The target is a helix-turn-helix transcriptional regulator from Roseburia.

Target sequence: MGLNNRVQMYRWKKKWSEEQLSRAAGVSRSVICKLENGANVNPTAEVAFRLADALNVDVRELFYYKGGEQDHGG

Starting nanobody (VHH), numbered sequentially along the chain: EVQLVESGGGLVQPGGSLRLSCAASGRIVNPDIDGWYRQAPGKGRELVAGIESDGSVLGYADSVKGRFTISRDNAKNTLYLQMNSLRPEDTAVYYCAFDERVYVGGLRVYNVYWGQGTLVTVSS

Predicted complex (target, then binder):
Amino acid sequence: MGLNNRVQMYRWKKKWSEEQLSRAAGVSRSVICKLENGANVNPTAEVAFRLADALNVDVRELFYYKGGEQDHGG
Amino acid sequence: EVQLVESGGGLVQPGGSLRLSCAASGRIVNPDIDGWYRQAPGKGRELVAGIESDGSVLGYADSVKGRFTISRDNAKNTLYLQMNSLRPEDTAVYYCAFDERVYVGGLRVYNVYWGQGTLVTVSS
């Protein structure tokens, strides 16, 4: 069980590139890429709030605990 | 118990089309955001297309925009992926995923249900 996110999904909802989100949130593209591609990535609180603000969503809608253990990265 | 069954994969020539289906059996109480993912040999799983429970399309990976269309039939609890103008780089195992919001011990969590995958091979 670990922390997961919907950064990619909400970014797509806004029709934004990773670069556009990076600029809007003041968060590096590398951090965004790792959040979108990886499980168990734990951002700082500041990064989480910056992304939530830029995407105009509640931080708890953006970051959440993964339920069952059947989430297979491969 | 929720089970997902993908179908529609196969071998197709470049430029061809396939339509993937993913039927969920069992009850998904609070469906949220669902999607199609793919995993090419030796690569990580990537999100290809996403759709909300009300049928609103979230988006597509840049590599498939204009070629792939995600849709759903809520009466049948089924996701679809129409894949047109297929290219060899689309070769992958395609997975559907349903995302369900639940509360466990007062914590908000999401259960993600995955299918077993359906192989799509695009080769001349």
């Amino acid at each position: 069980m670990g922390l997961n996110n919907r950064v990619q999904m909400y970014r797509w909802k806004k029709k934004w590139s990773e670069e556009q989100l990076s600029r809007a949130a003041g968060v590096s593209r590398s951090v965004i890429c790792k959040l979108e591609n990886g499980a168990n990535v734990n951002p700082t609180a500041e990064v989480a709030f910056r992304l939530a603000d830029a995407l105009n969503v509640d931080v708890r809608e953006l970051f959440y605990y993964k339920g069952g253990e059947q989430d297979h990265g491969g | 118990e929720v089970q997902l069954v993908e179908s529609g994969g196969g071998l197709v020539q470049p430029g061809g089309s396939l339509r993937l289906s993913c039927a969920a059996s069992g009850r998904i109480v609070n469906p949220d955001i669902d999607g199609w993912y793919r995993q090419a040999p030796g690569k990580g799983r990537e999100l290809v297309a996403g759709i909300e429970s009300d049928g609103s399309v979230l988006g597509y990976a840049d590599s498939v925009k204009g070629r792939f269309t995600i849709s759903r039939d809520n009466a049948k609890n089924t996701l679809y992926l129409q894949m047109n103008s297929l290219r060899p780089e689309d070769t992958a195992v395609y997975y559907c995923a349903f995302d369900e919001r639940v509360y466990v011990g007062g914590l908000r969590v999401y259960n993600v249900y995955w299918g077993q995958g359906t192989l799509v091979t695009v080769s001349s």

All structures and binding effects described here are computed, and none has been measured.

Trial 1 makes the replacement Y110I in CDR3, and the predicted interface is better than that of the starting design. Tyr110 packs against target Arg6 and Tyr64, whereas isoleucine lies against Arg6 and Glu61. The binder shifts: Asp32 and Ile33 reach target Tyr10, Tyr37 meets target Met9, and Ala61 leaves target Trp12. The smaller side chain may let CDR1 settle closer. This variant becomes the working design.

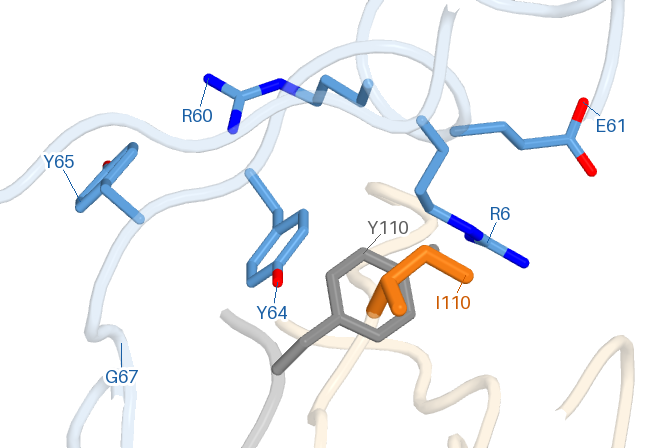
Y110I, with the old side chain in gray, the new one in orange and target Arg6, Arg60, Glu61, Tyr64, Tyr65 and Gly67 in blue. In every panel, a dashed line is a polar contact in that particular model; some don't hold up in repeat predictions, and the text doesn't count them.

Trial 2 tests V109L in CDR3, and modelled binding is essentially unchanged. Valine has no lasting contact, while the longer leucine reaches target Arg60. Binder Glu52, however, stops packing against target Lys13, and the two effects may cancel. The replacement is not kept.

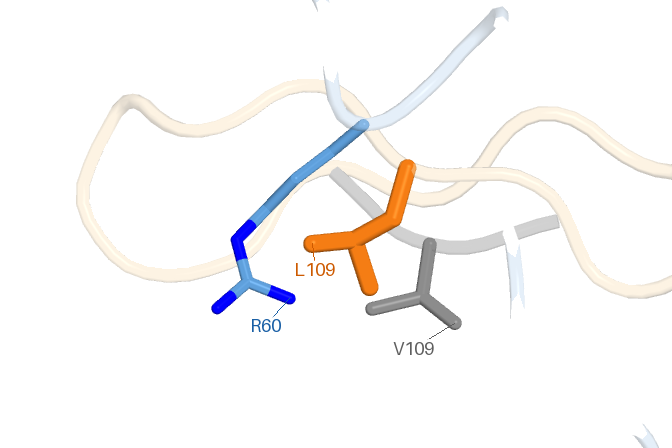
V109L beside target Arg60.

Trial 3 combines I33S/V104R/V112M, and the predicted result is parity with the working design. In CDR1, Ser33 keeps the contact with target Met9 and trades packing on Arg6 and Tyr10 for a hydrogen bond to Lys13. In CDR3, Arg104 only grazes target Glu69, and Met112 rests on target Tyr64 as valine did. Binder Asp32 and Leu58 gain contacts while Tyr37 and Glu52 lose some. The working design stands.

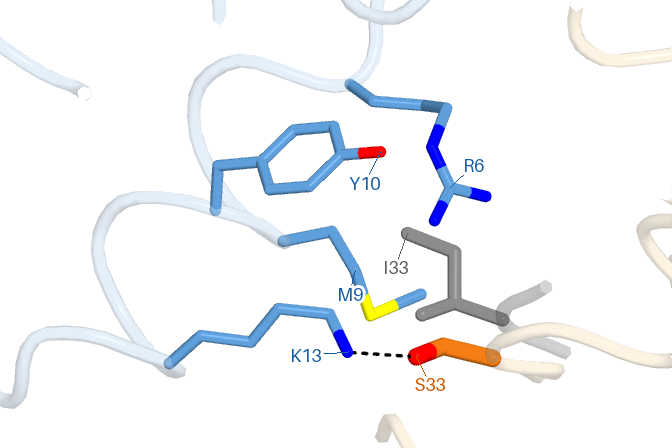
I33S with target Arg6, Met9, Tyr10 and Lys13.

Trial 4 introduces D99E/L107Y in CDR3, and computed binding decreases. Glu99 preserves the salt bridge to target Arg6 but not the packing that aspartate supplied, and Tyr107 gives up leucine's contact with target Arg60. The binder moves, bringing its Arg101 near the like-charged Arg6 and breaking the hydrogen bond from its Asp32 to target Tyr10. Either replacement could be responsible, and both are dropped.

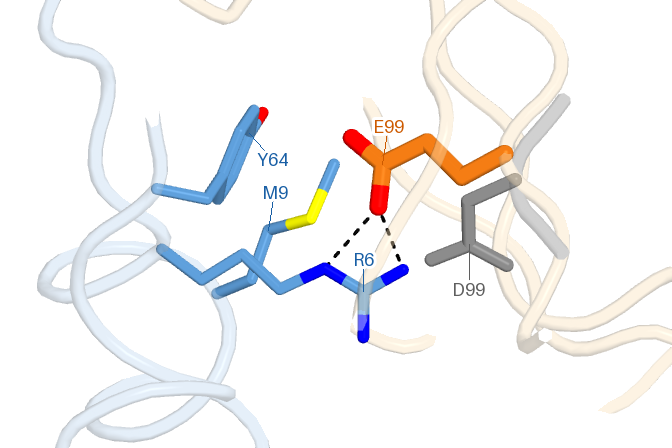
D99E with target Arg6, Met9 and Tyr64.

Trial 5 tests V104R alone, and the expected strength of binding holds at about the same level. Neither valine nor arginine makes a persistent contact from this CDR3 position, so the added charge appears to have no partner in this pose. The working design retains valine.

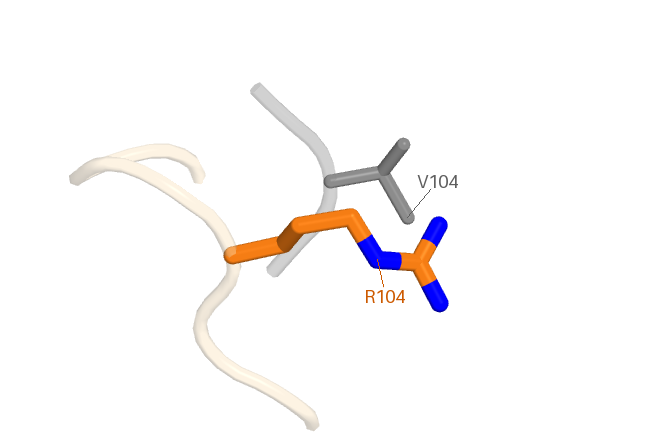
V104R, with no target residue near enough to be drawn.

Trial 6 applies L107I/I110Y/N111Y in CDR3, giving a predicted interface worse than that of the working design. Ile107 loses target Arg60. Tyr110 exchanges target Glu61 for Tyr64 and forms a backbone hydrogen bond with Gly67, while Tyr111 lies on target Gly67 and Gly68. The binder is displaced, and its contacts from Asp32 to target Tyr10 and from Tyr37 to target Met9 disappear. These losses may outweigh the additions, and the set is discarded.

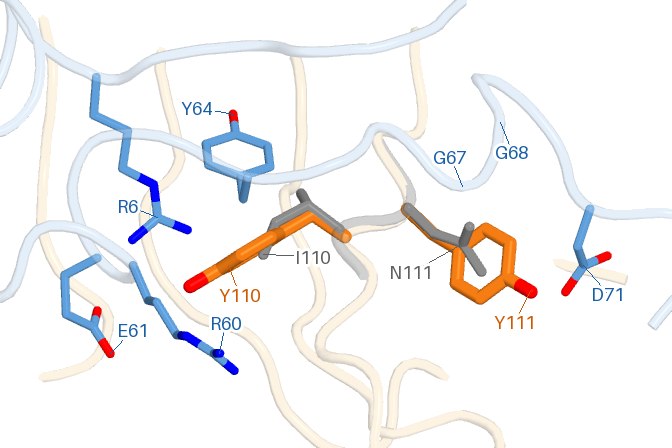
I110Y/N111Y, with the old binder laid onto the new pose, near target Arg6, Arg60, Glu61, Tyr64, Gly67, Gly68 and Asp71.

Trial 7 reverses a CDR2 charge with E52R, and modelled binding is impaired. Glu52 packs against target Lys13 and forms a salt bridge with it, whereas arginine offers only a hydrogen bond to target Tyr10. Binder Asp32 and Tyr37 also lose contacts. An acidic side chain probably suits the neighboring lysine better, and Glu52 stays.

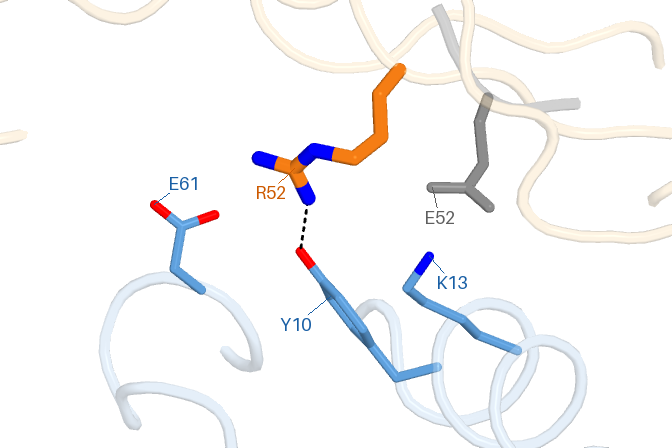
E52R with target Tyr10, Lys13 and Glu61.

Trial 8 pairs D32Y/G59I, and the prediction is a large loss relative to the working design. In CDR1, Asp32 had formed a salt bridge with target Arg6 and a hydrogen bond with Tyr10, despite the like-charged Glu61 nearby. In CDR2, Gly59 had just brushed target Trp12. The variant cannot be placed reliably, so its contacts are unknown. Lost charge or added bulk could explain the result, and neither replacement is kept.

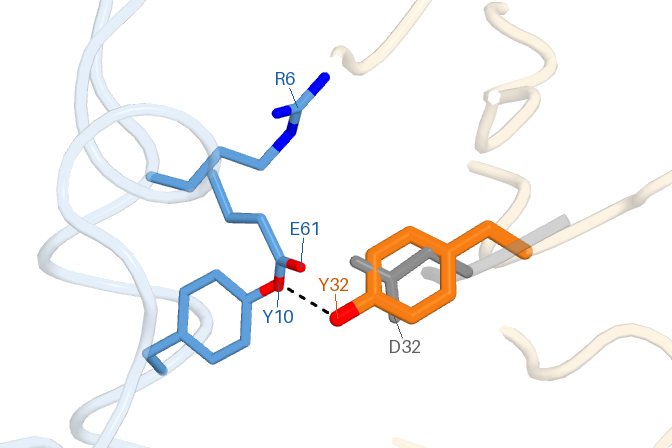
D32Y with target Arg6, Tyr10 and Glu61.

Trial 9 makes I110T/N111P in CDR3, and computed binding falls. Thr110 still packs against target Arg6 and Glu61 and adds hydrogen bonds to Arg6, while Pro111, like asparagine, has no stable contact. Elsewhere, binder Ile33 and Glu52 lose packing on target Arg6 and Lys13, respectively. The local contacts do not explain the decline, although reduced hydrophobicity or a proline-constrained loop might. The pair is set aside.

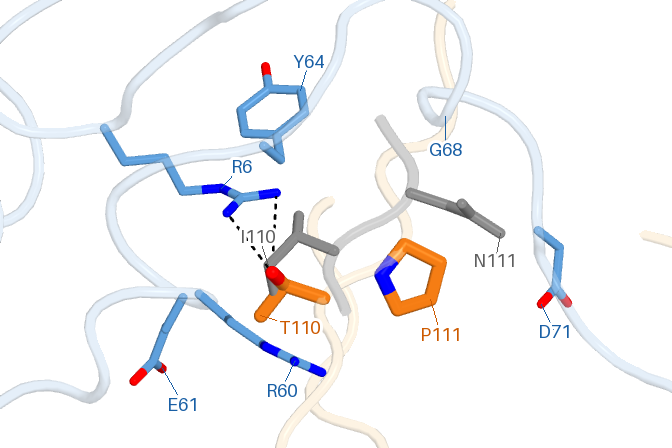
I110T/N111P with target Arg6, Arg60, Glu61, Tyr64, Gly68 and Asp71.

Trial 10 tests I110Y/N111Y with Leu107 intact, and the expected strength of binding drops. Tyr110 again turns from target Glu61 to Tyr64 and Gly67, and Tyr111 touches target Gly68. Binder Ala61, Val109 and Tyr113 gain contacts, but those with target Tyr10 and Met9 acquired in trial 1 vanish. The tyrosine pair is therefore unfavorable even without L107I, and Ile110 and Asn111 remain.

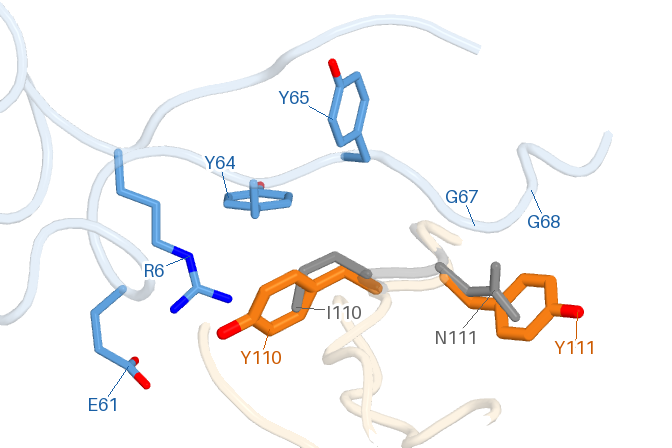
I110Y/N111Y, with the old binder laid onto the new pose, near target Arg6, Glu61, Tyr64, Tyr65, Gly67 and Gly68.

Trial 11 introduces G50Y in CDR2, and the predicted interface is poorer than that of the working design. Gly50 lies at the edge of contact with target Met9 and Trp12, and the tyrosine variant yields no dependable pose. An aromatic ring may simply lack room against this helix. Glycine is retained.

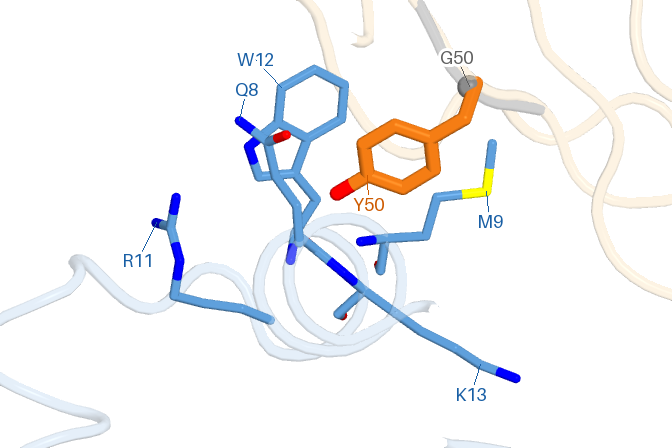
G50Y, with the variant laid onto the earlier design's pose, near target Gln8, Met9, Arg11, Trp12 and Lys13.

Trial 12 combines I33S/V104R, and modelled binding is improved. Ser33 gives up target Arg6 and Tyr10, keeps Met9 and forms a hydrogen bond with Lys13, while Arg104 has no regular partner. The pose adjusts so that binder Asp32 also pairs with Lys13 and binder Leu58 reaches target Trp12, at the cost of packing by binder Tyr37 and Glu52. Because V104R alone was neutral, serine is the likelier source of the gain. The contacts do not show why trial 3, which also included V112M, was only level. Both replacements enter the working design.

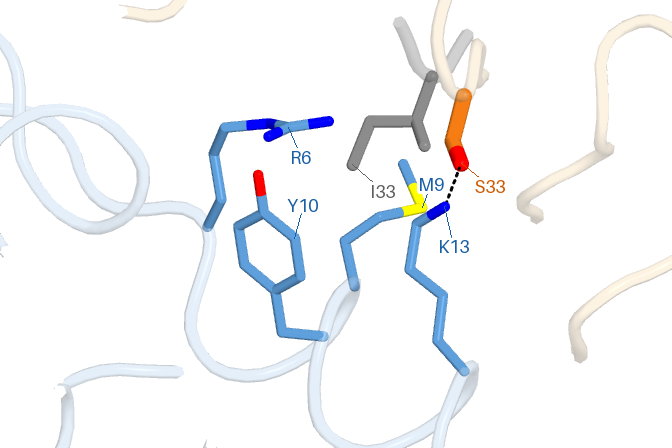
I33S with target Arg6, Met9, Tyr10 and Lys13.

Trial 13 applies V109L/N111R/V112M in CDR3, and the prediction is a gain over the working design. Leu109 adds target Gln70 to its Arg60 contact, and Arg111 packs against target Gln70 and His72, where asparagine had no firm contact. Met112 keeps target Tyr64, adds Arg6 and makes backbone hydrogen bonds with Gln70 and His72. Binder Ile110 and Tyr113 also engage this C-terminal tail, and binder Arg104 forms a salt bridge with target Glu69, although binder Arg108 loses its bridge to target Glu61. Holding the tail along CDR3 plausibly explains the gain, but no single replacement can be credited. All three are carried forward.

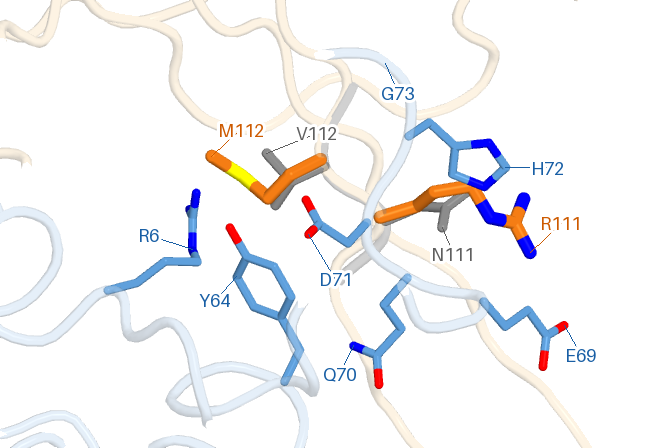
V112M/N111R with target Arg6, Tyr64, Glu69, Gln70, Asp71, His72 and Gly73.

Trial 14 tests L109H in CDR3, and computed binding decreases sharply. Histidine still meets target Arg60 but loses Gln70. Binder Ile110 and Arg111 also release Gln70, and the salt bridge between binder Arg104 and target Glu69 breaks. The polar ring seems less able than leucine to hold the tail in place, and Leu109 stays.

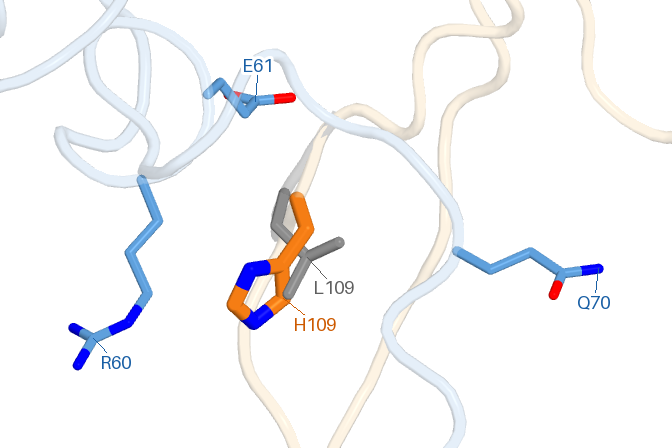
L109H with target Arg60, Glu61 and Gln70.

Trial 15 makes D34N in CDR1, and the expected strength of binding declines. Both side chains only skim target Met9, yet binder Ser33 loses its hydrogen bond to target Lys13, and binder Arg104 and Leu109 lose target Glu69 and Gln70. The effect appears indirect, perhaps through loop shape or the loss of negative charge facing a basic surface. Asp34 is kept.

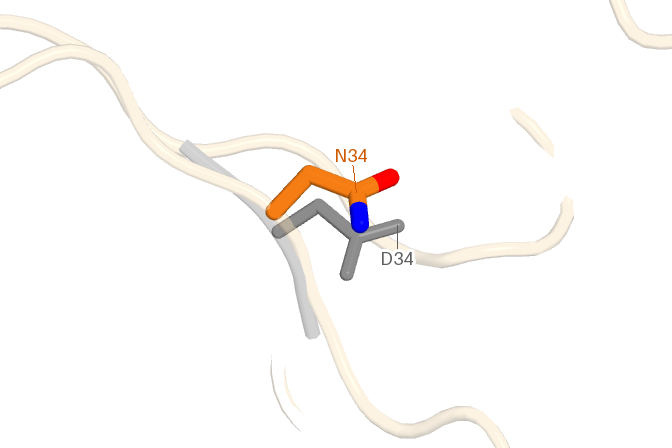
D34N, with no target residue near enough to be drawn.

Trial 16 combines D32N/G59T/L107A, and the predicted interface is far worse than that of the working design. The replacements remove the CDR1 charge that pairs with target Arg6 and Lys13, add a CDR2 side chain beside target Trp12, and shorten the CDR3 leucine that rests on target Arg60. No trustworthy pose emerges, and the three effects cannot be separated. None is adopted.

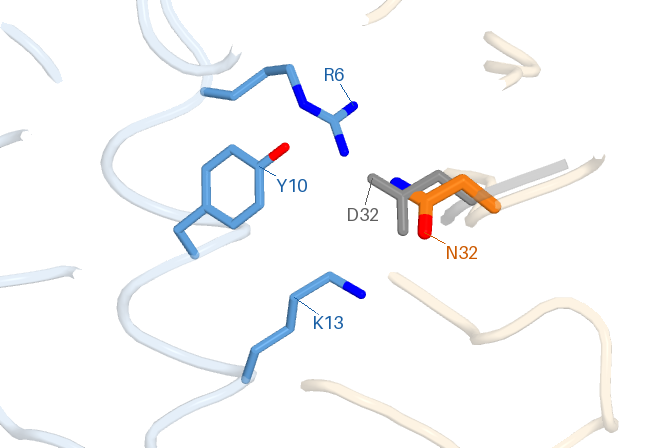
D32N, with the variant laid onto the earlier design's pose, near target Arg6, Tyr10 and Lys13.

The best design overall is that of trial 13, which carries I33S/V104R/V109L/Y110I/N111R/V112M. It is predicted to bind far better than the starting nanobody, and its interface is modelled with confidence.

Final sequence: EVQLVESGGGLVQPGGSLRLSCAASGRIVNPDSDGWYRQAPGKGRELVAGIESDGSVLGYADSVKGRFTISRDNAKNTLYLQMNSLRPEDTAVYYCAFDERVYRGGLRLIRMYWGQGTLVTVSS

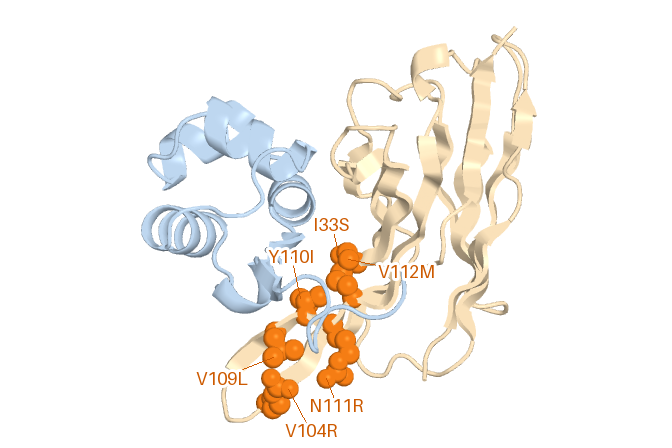
The final complex, with the target in pale blue, the binder in pale orange and the side chains that differ from the start as orange spheres.

Against the target's basic Arg6 and Lys13, the predictions favor acidic side chains at binder positions 32, 52 and 99, supported by serine at 33 and aspartate at 34. Binder Leu47 and Leu58 cover target Met9 and Trp12, and the adjacent binder positions 50 and 59 appear best left as glycine. In CDR3, the predictions favor aliphatic packing, with Leu107 and Leu109 on target Arg60, Ile110 on Arg6 and Glu61, and Met112 on Arg6 and Tyr64. Binder Arg104 and Arg108 pair with target Glu69 and Asp58, respectively, and binder residues 109 to 114 hold the target's tail through packing and backbone hydrogen bonds.

The predictions disfavor a positive charge at binder position 52, neutralizing Asp34, and aromatic rings at 50, 109 or 110. Replacing binder Asp32, Gly59, Asp99 or Leu107 also looks unfavorable, although these positions were changed only in combination with others.